# Mutations in a minibinder against Drosophila GH14131

The binder covers a surface of Drosophila GH14131 made up of an arginine-rich loop, one side of a helix, neighbouring strands and a loop bearing proline and tryptophan. All structures and effects described here come from a structural model and, though plausible, remain unverified predictions.

Target sequence: MFSLKLLFILGLAMTAVDSLRIRGRPKELSGDELQKAEDTLNISLAKLAEGDGPNYQLIQIISASYQLVAGSKYVYVAELADESNSKVCNVEILSRPWLEDGTRVTFDCPDGKIEKQHSS

Starting binder, 72 residues: SEEADLDFELEIEEDEILEGGYVSMKAMDKMNALGLWLKKNKGNPRADRKAEKWAKKHPDFADIIMAILADL

Predicted structure:
């Protein structure tokens, strides 16, 4: 078997190991922890709006949770507005501040799914 | 700049490991701080040895600590 197949398998294994490094169950947020999660989301929204987009404003957070992985994973159900409409999206933020552009943001909205990255 | 990098200590309190397999947000923040400290000290074997000692001291977080080291 040639080395290209082995390199491909090793690449998948590293990605899978990263996704399998889960320490805790997702925890629903309230009070001060929810406020911190909201602040985290607003930081990401601002950075994306200043960068490649999308340009969303946070209207409200319906619910949020966090989970310790190899990084910090936040999951939101949030109402977001663009220039024209508002919509309810599932938003995921994976923050690994030791990586270059170590914050990944996924918007899963009724009109489609967008994945972006920004620096911490 | 100065030896402030060598002053970093990872201390996870027992009440930061919550019931039902949950981890406090404070413990999560400490893992992020560790990752940033290791990035700042990339290539320093003293920092690597400290991280390994913390993984032994905090077995519930050992996989995460070692995953951070592997990223760097």
């Amino acid at each position: 078997m040639f080395s290209l197949k082995l390199l491909f398998i090793l690449g998948l294994a590293m990605t899978a190991v990263d996704s399998l490094r889960i320490r805790g169950r997702p925890k629903e947020l309230s009070g001060d922890e929810l406020q911190k999660a909201e602040d985290t989301l607003n930081i990401s929204l601002a950075k994306l709006a200043e960068g490649d987009g999308p340009n969303y404003q946070l209207i409200q957070i319906i619910s949020a949770s966090y989970q310790l992985v190899a990084g910090s994973k936040y999951v939101y159900v949030a109402e977001l507005a663009d220039e024209s409409n508002s919509k309810v999206c599932n938003v995921e933020i994976l923050s690994r501040p030791w990586l270059e552009d170590g914050t990944r943001v996924t918007f899963d909205c009724p009109d489609g799914k967008i994945e972006k990255q920004h620096s911490s | 700049s100065e030896e402030a990098d060598l002053d970093f200590e990872l201390e996870i309190e027992e009440d930061e490991i919550l019931e039902g397999g949950y981890v406090s947000m404070k413990a999560m923040d400490k893992m992020n701080a560790l990752g940033l400290w290791l990035k700042k000290n990339k290539g320093n074997p003293r920092a690597d040895r400290k991280a390994e000692k913390w993984a032994k001291k905090h077995p519930d977080f050992a996989d995460i600590i070692m995953a951070i080291l592997a990223d760097l």

Each round mutates the current lead, initially the starting binder. Residues belong to the binder unless assigned to the target.

## Threonine in place of Ile17

Ile17, in the first strand, makes no steady target contact. As far as binding goes, this mutation is predicted to be detrimental, and it is dropped. Threonine makes no steady contact either, but contacts with target Arg21, Arg23 and Tyr74 are lost elsewhere, suggesting an indirect effect.

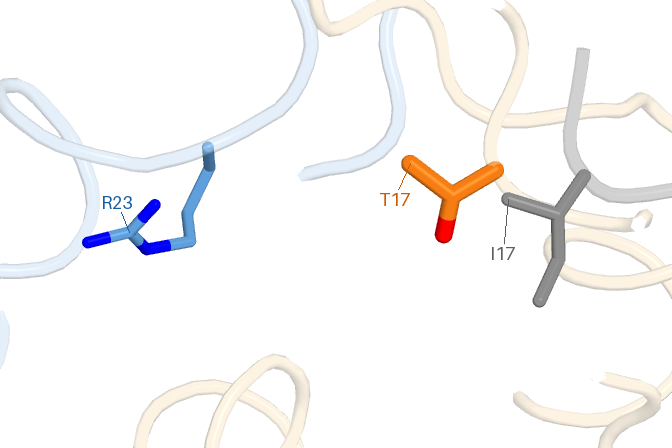
Threonine in place of Ile17 near target Arg23, with the old side chain gray, the new one orange and target residues blue. These views use one predicted model apiece and draw its polar contacts as dashes; the text follows the consensus of the predictions, so the two can differ.

## Alanine in place of Tyr22

Tyr22, in the second strand, rests against target Arg25, Pro26 and Lys27. Carrying alanine, the binder improves in predicted binding and becomes the current lead. Alanine only grazes this loop, and Asp63 loses its salt bridge to target Arg21. The contacts do not explain the gain, though a small residue may let the loop settle more easily.

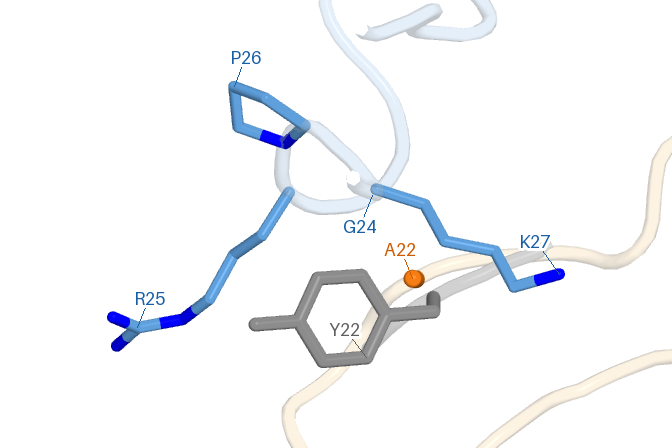
Alanine in place of Tyr22, beside target Arg25, Pro26 and Lys27.

## Lysine in place of Asp60, leucine in place of Ile64

Asp60, in a loop, brushes target Arg23, while Ile64, in the third helix, packs against target Leu68 and Val69. The binder bearing both mutations is predicted to underperform the current lead by far. Leucine keeps both partners, lysine meets target Ile22, and Asp63 regains its salt bridge, but Gly21 loses its backbone hydrogen bond to target Arg25. Added positive charge may suit this arginine-rich loop poorly.

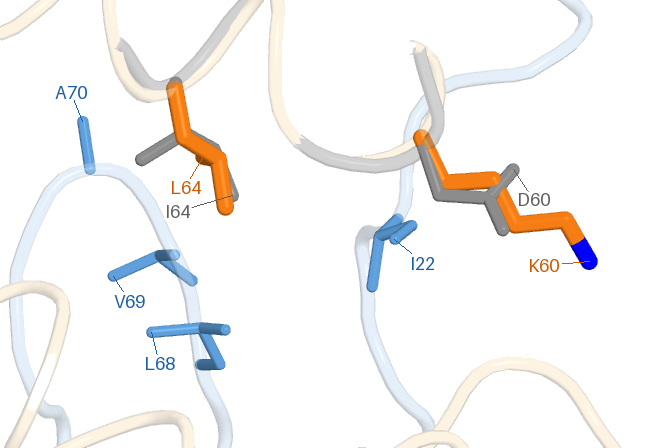
Lysine in place of Asp60 and leucine in place of Ile64 near target Ile22, Leu68 and Val69, with the old binder overlaid on the new pose.

## Glutamate in place of Asp63 and Asp71

In the third helix, Asp63 skims target Leu20, while Asp71 touches target Leu99 and hydrogen-bonds to target Trp98. For the complex, this pair is predicted to be roughly affinity-neutral, and the lead stands. Glu63 grazes target Arg23; Glu71 keeps the hydrogen bond and forms a salt bridge with target Arg96. Lost packing on target Trp98 and Leu99 may offset that bridge.

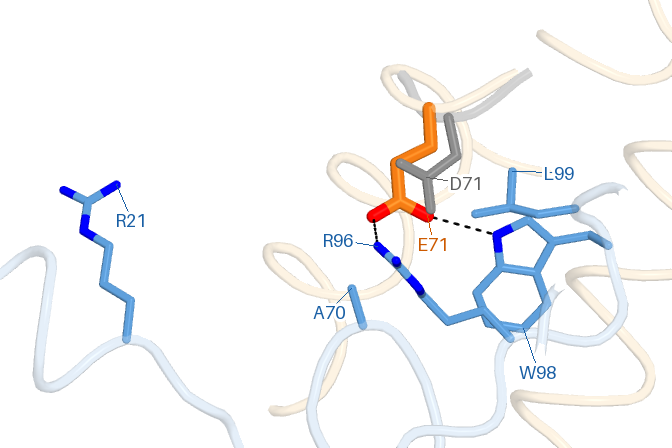
Glutamate in place of Asp71, near target Arg96, Trp98 and Leu99.

## Glutamine in place of Ala22, valine in place of Met31, methionine in place of Ile64, leucine in place of Ile68

Ala22 skirts the arginine-rich loop. Met31, in the first helix, shares target Leu68 with Ile64, and Ile68, in the third, lies against target Trp98. The variant's predicted grip loosens sharply, and no reliable pose emerges. Three replacements remain hydrophobic, so shape may matter here, though no single mutation can be blamed.

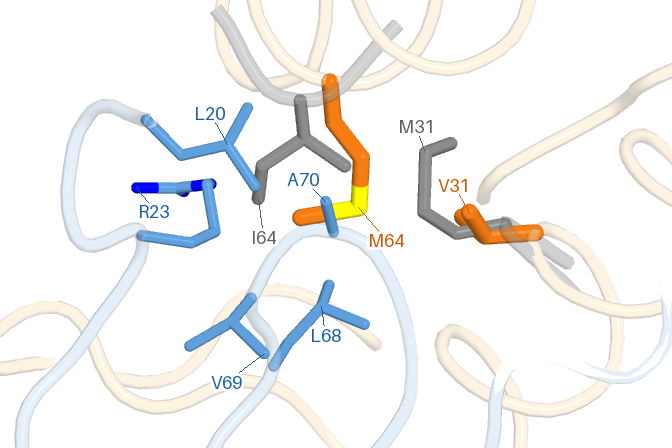
Methionine in place of Ile64 and valine in place of Met31, around target Leu68 and Val69.

## Phenylalanine in place of Ala22, serine in place of Met25, asparagine in place of Asp29, lysine in place of Ile64

In the first helix, Met25 packs against target Glu33, Lys36 and Tyr66, and Asp29 forms a salt bridge with that lysine. Ala22 and Ile64 sit as before. For predicted binding, the set is highly detrimental. The model cannot place the variant with confidence, perhaps because two hydrophobic contact residues turn polar and a pairing charge disappears.

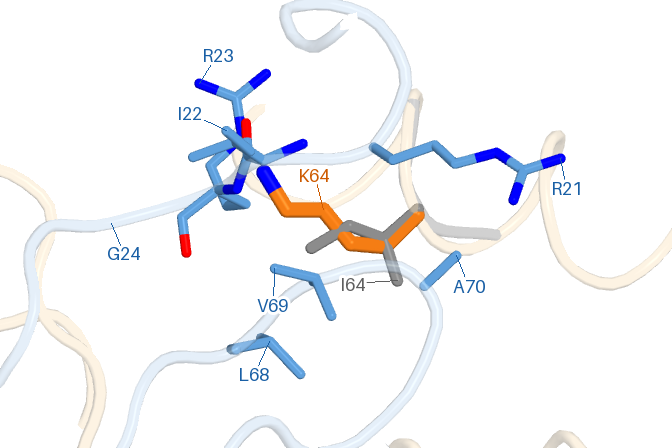
Lysine in place of Ile64 near target Arg23, Leu68 and Val69, overlaid on the earlier pose.

## Leucine in place of Ala22, tryptophan in place of Met25, serine in place of Gly35, glutamine in place of Leu72

Ala22 borders the target's loop and Met25 its helix. Gly35 grazes target Trp98, against which the terminal Leu72 packs. With these mutations, modelled binding is severely impaired relative to the current lead. No dependable pose results; added bulk at three positions may crowd the interface.

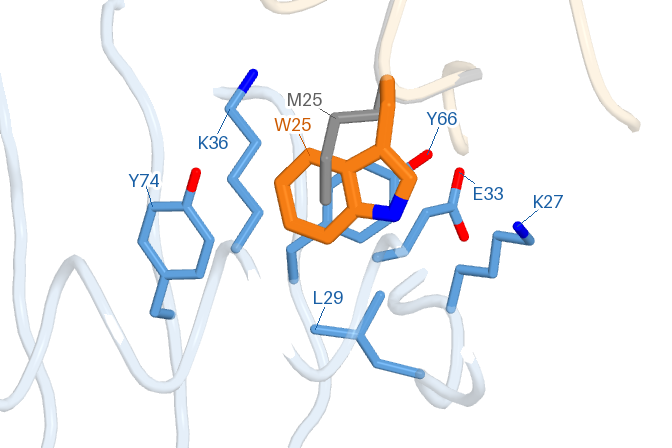
Tryptophan in place of Met25 near target Glu33, Lys36 and Tyr66, overlaid on the earlier pose.

## Isoleucine in place of Leu36, methionine in place of Asp71

Leu36, in the first helix, rests on target Pro97, and Asp71 contacts target Trp98 and Leu99. The binder bearing this pair is predicted to outperform the current lead and replaces it. Isoleucine keeps the proline contact, methionine packs against target Arg96 and Trp98, and Lys39 gains a hydrogen bond to that tryptophan's backbone. A flexible nonpolar chain may suit the indole ring and the arginine's aliphatic stem better than a carboxylate does.

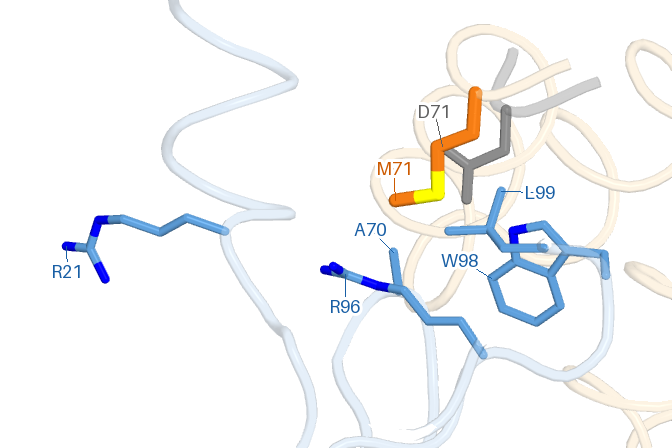
Methionine in place of Asp71, near target Arg96, Trp98 and Leu99.

## Phenylalanine in place of Leu10, glycine in place of Met28, leucine in place of Ile36, glutamine in place of Asp60

Leu10, in a loop, has no steady target partner. Met28, in the first helix, covers target Tyr66, Leu68, Ser72 and Tyr74; Ile36 touches target Pro97, and Asp60 brushes target Ile22. In the modelled complex the set is affinity-enhancing, and all four mutations are carried forward.

Phe10 stays clear of the target, Leu36 keeps the proline contact, and Gly28 and Gln60 make only glancing contacts. Met25 now reaches target Tyr74 and hydrogen-bonds through the backbone to target Glu33, while Met71 gains target Leu99. Hydrogen bonds to target Tyr66 and the Trp98 backbone are lost. Removing the Met28 side chain may let the helix reseat, although its contribution is not isolated.

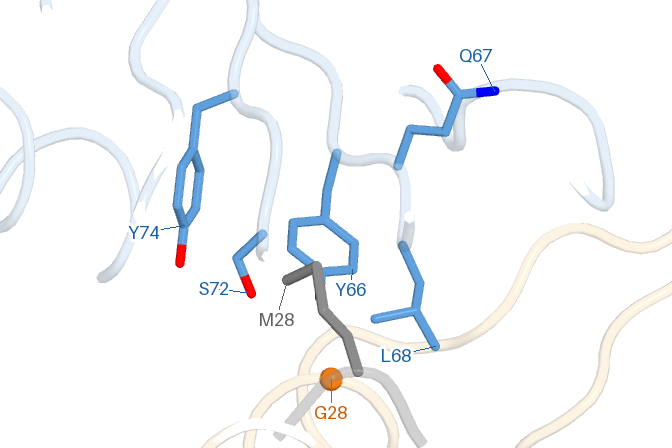
Glycine in place of Met28, facing target Tyr66, Leu68, Ser72 and Tyr74.

## Proline in place of Gly28, tryptophan in place of Asp63

Gly28 lightly touches the target's strands, and Asp63 now forms a salt bridge with target Arg23. The variant's computed grip loosens greatly. The pose shifts, with proline on target Tyr66 and tryptophan on target Arg21 and Val69. Proline probably strains the helix, and tryptophan cannot replace the charge pair.

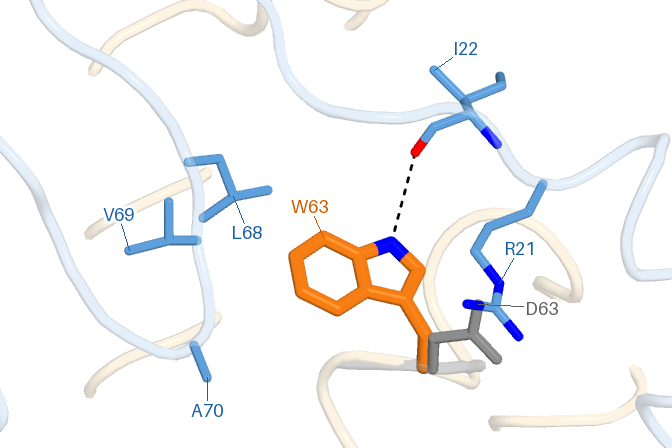
Tryptophan in place of Asp63 near target Arg21 and Val69, with the old binder overlaid on the new pose.

## Valine in place of Asn32, tyrosine in place of Ile68

Asn32, in the first helix, hydrogen-bonds to target Ser72 and touches target Pro97; Ile68 packs against target Trp98. As far as predicted binding goes, the pair is detrimental. Tyrosine adds contacts with target Ala70 and the Gly71 backbone, but valine keeps only the proline contact, and Asp63 loses its salt bridge. These polar losses may outweigh the additions.

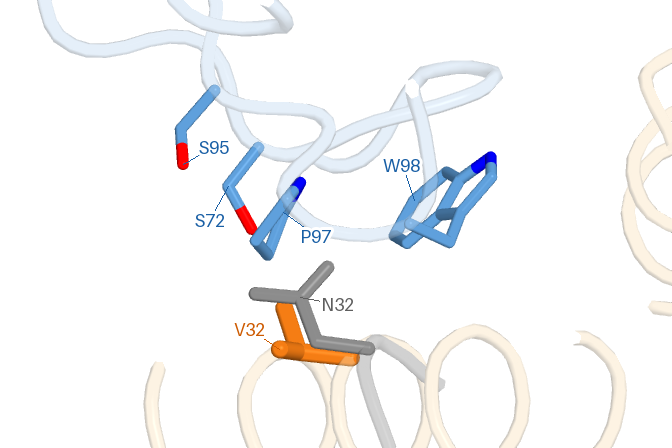
Valine in place of Asn32, near target Ser72 and Pro97.

## Valine in place of Ser24, glutamate in place of Met25, arginine in place of Lys39, phenylalanine in place of Pro59

Met25 nestles among target Leu29, Glu33, Tyr66 and Tyr74, with Ser24 at the rim. Lys39 lies against target Trp98, and Pro59 has no steady partner. Carrying these mutations, the binder is greatly impaired in predicted binding. Its pose is unresolved; repulsion between Glu25 and target Glu33 is one possible cause.

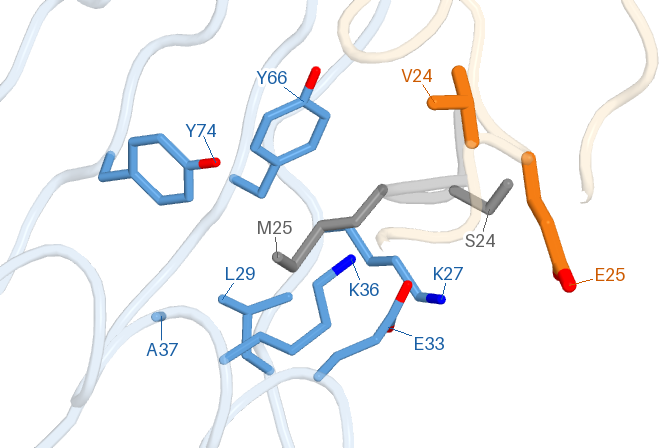
Glutamate in place of Met25 and valine in place of Ser24 near target Glu33 and Tyr66, overlaid on the earlier pose.

## Glutamate in place of Gly20 and Ala22, histidine in place of Met25, methionine in place of Leu72

Gly20 grazes target Gly24 and Arg25, Ala22 touches target Lys27, Met25 occupies its pocket, and Leu72 contacts target Trp98. This variant is predicted to fall far short of the current lead. Yet Glu20 forms a salt bridge with target Arg25, Glu22 packs against the same loop, His25 hydrogen-bonds to target Glu33 and Tyr74, and Met72 retains the tryptophan contact. The contacts leave the loss unexplained, though burying polar groups can cost more than their bonds repay.

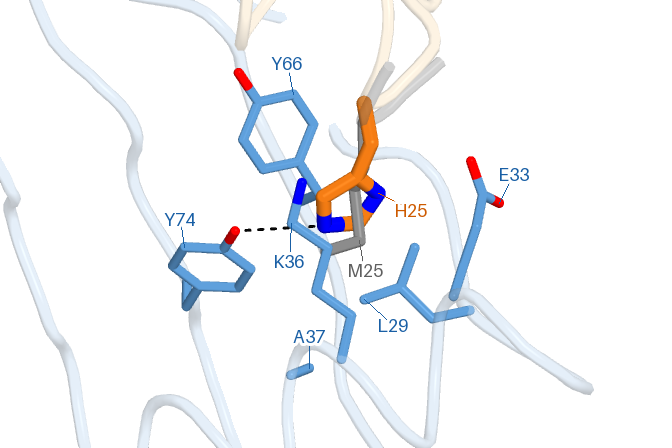
Histidine in place of Met25, among target Leu29, Glu33, Tyr66 and Tyr74.

## Glutamine in place of Met25, arginine in place of Met31

Met25 lies between the target's helix and tyrosines, and Met31 rests on target Leu68. The pair is predicted to be strongly affinity-reducing, and no trustworthy pose is found. Both replacements put polar groups against largely nonpolar surfaces, so either could be responsible.

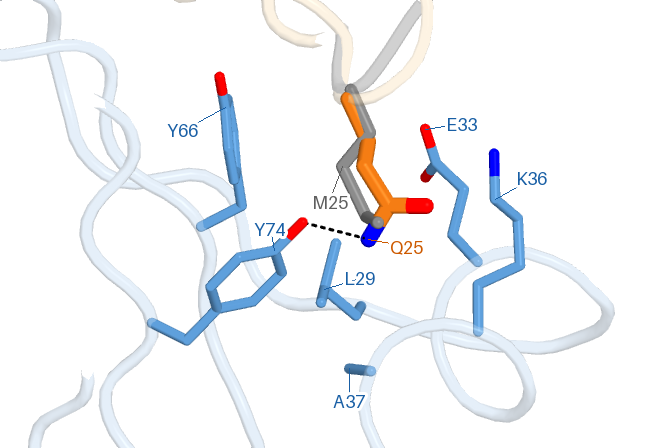
Glutamine in place of Met25, near target Leu29, Tyr66 and Tyr74.

## Tryptophan in place of Ile68

Ile68 packs against target Trp98. With this single mutation, the modelled grip loosens dramatically. The new ring still meets that tryptophan, but Leu36 loses target Pro97, and Ile64 loses target Leu68 and Val69. Its bulk probably props the surrounding helices away from the target.

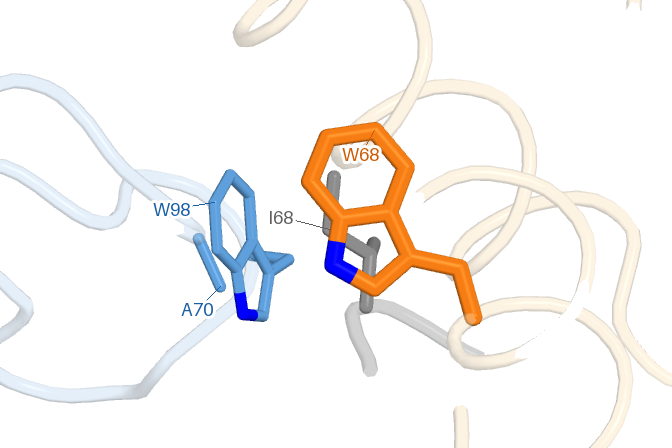
Tryptophan in place of Ile68, near target Ala70 and Trp98.

## Glutamate in place of Met31 and Gln60, asparagine in place of Gly35, lysine in place of Asp63

Met31 contacts target Leu68, and Gly35 skims target Trp98. Gln60 brushes target Arg23, the salt-bridge partner of Asp63. The set is predicted to be very detrimental to binding and gives no credible pose. A carboxylate against leucine and a lysine facing arginine are both plausible causes.

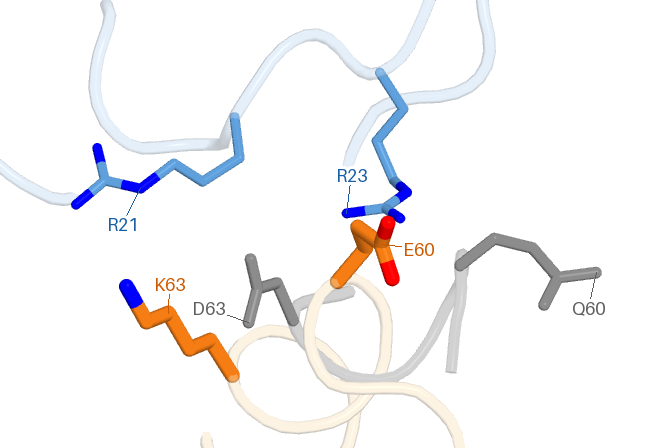
Lysine in place of Asp63 and glutamate in place of Gln60 near target Arg21 and Arg23, overlaid on the earlier pose.

## Arginine in place of Asn32 and Leu36, alanine in place of Asp63, valine in place of Ile64

Asn32 and Leu36 flank target Pro97, Asp63 pairs with target Arg23, and Ile64 touches target Arg23, Leu68 and Val69. With these mutations, expected binding is badly impaired, and the pose is uncertain. The arginines may crowd the proline, while the smaller residues give up charge pairing and packing.

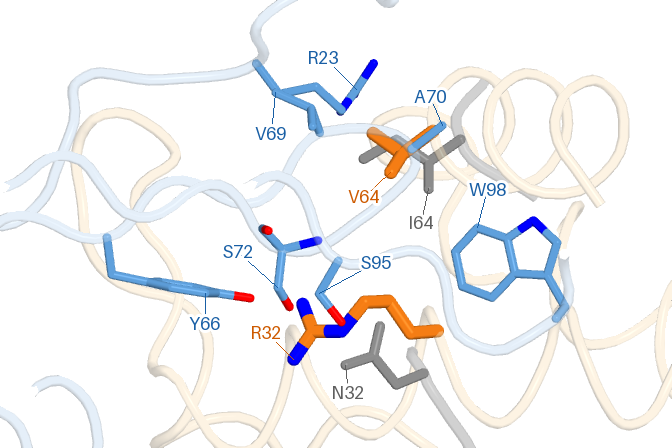
Arginine in place of Asn32 and valine in place of Ile64 near target Arg23, Val69 and Ser72, overlaid on the earlier pose.

## What the predictions favor

The best design is the lead from the ninth round, differing from the start by Phe10, Ala22, Gly28, Gln60 and Met71. Its interface is modelled with confidence, and its predicted binding is far better than the starting binder's.

Final binder: SEEADLDFEFEIEEDEILEGGAVSMKAGDKMNALGLWLKKNKGNPRADRKAEKWAKKHPQFADIIMAILAML

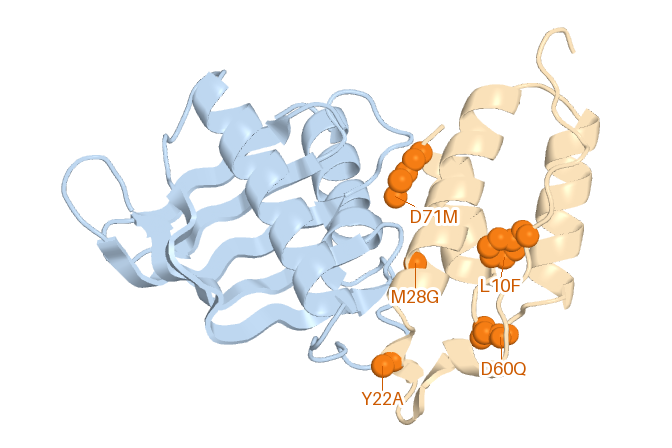
The final complex, with the target pale blue, the binder pale orange and side chains that differ from the start as orange spheres.

The predictions favor nonpolar packing on three patches. Met25 fills the pocket formed by target Leu29, Glu33, Tyr66 and Tyr74. Val23, Met31, Phe61 and Ile64 surround target Leu68. Leu36, Ile68, Met71 and Leu72, joined by Lys39, cover the target loop around Pro97 and Trp98. Polar support comes from Asn32, bonded to target Ser72, and from an acidic residue at position 63, near target Arg23. Small residues suit positions 22 and 28.

The clearest feature to avoid is a bulky ring at position 68. Replacing Met25, Met31 or Ile64, or adding positive charge beside the target's arginines, also accompanies large predicted losses, although always alongside other mutations. Extra hydrogen bonds and salt bridges do not by themselves ensure a predicted gain; the model appears to favor side chains whose size and shape let all three patches seat together.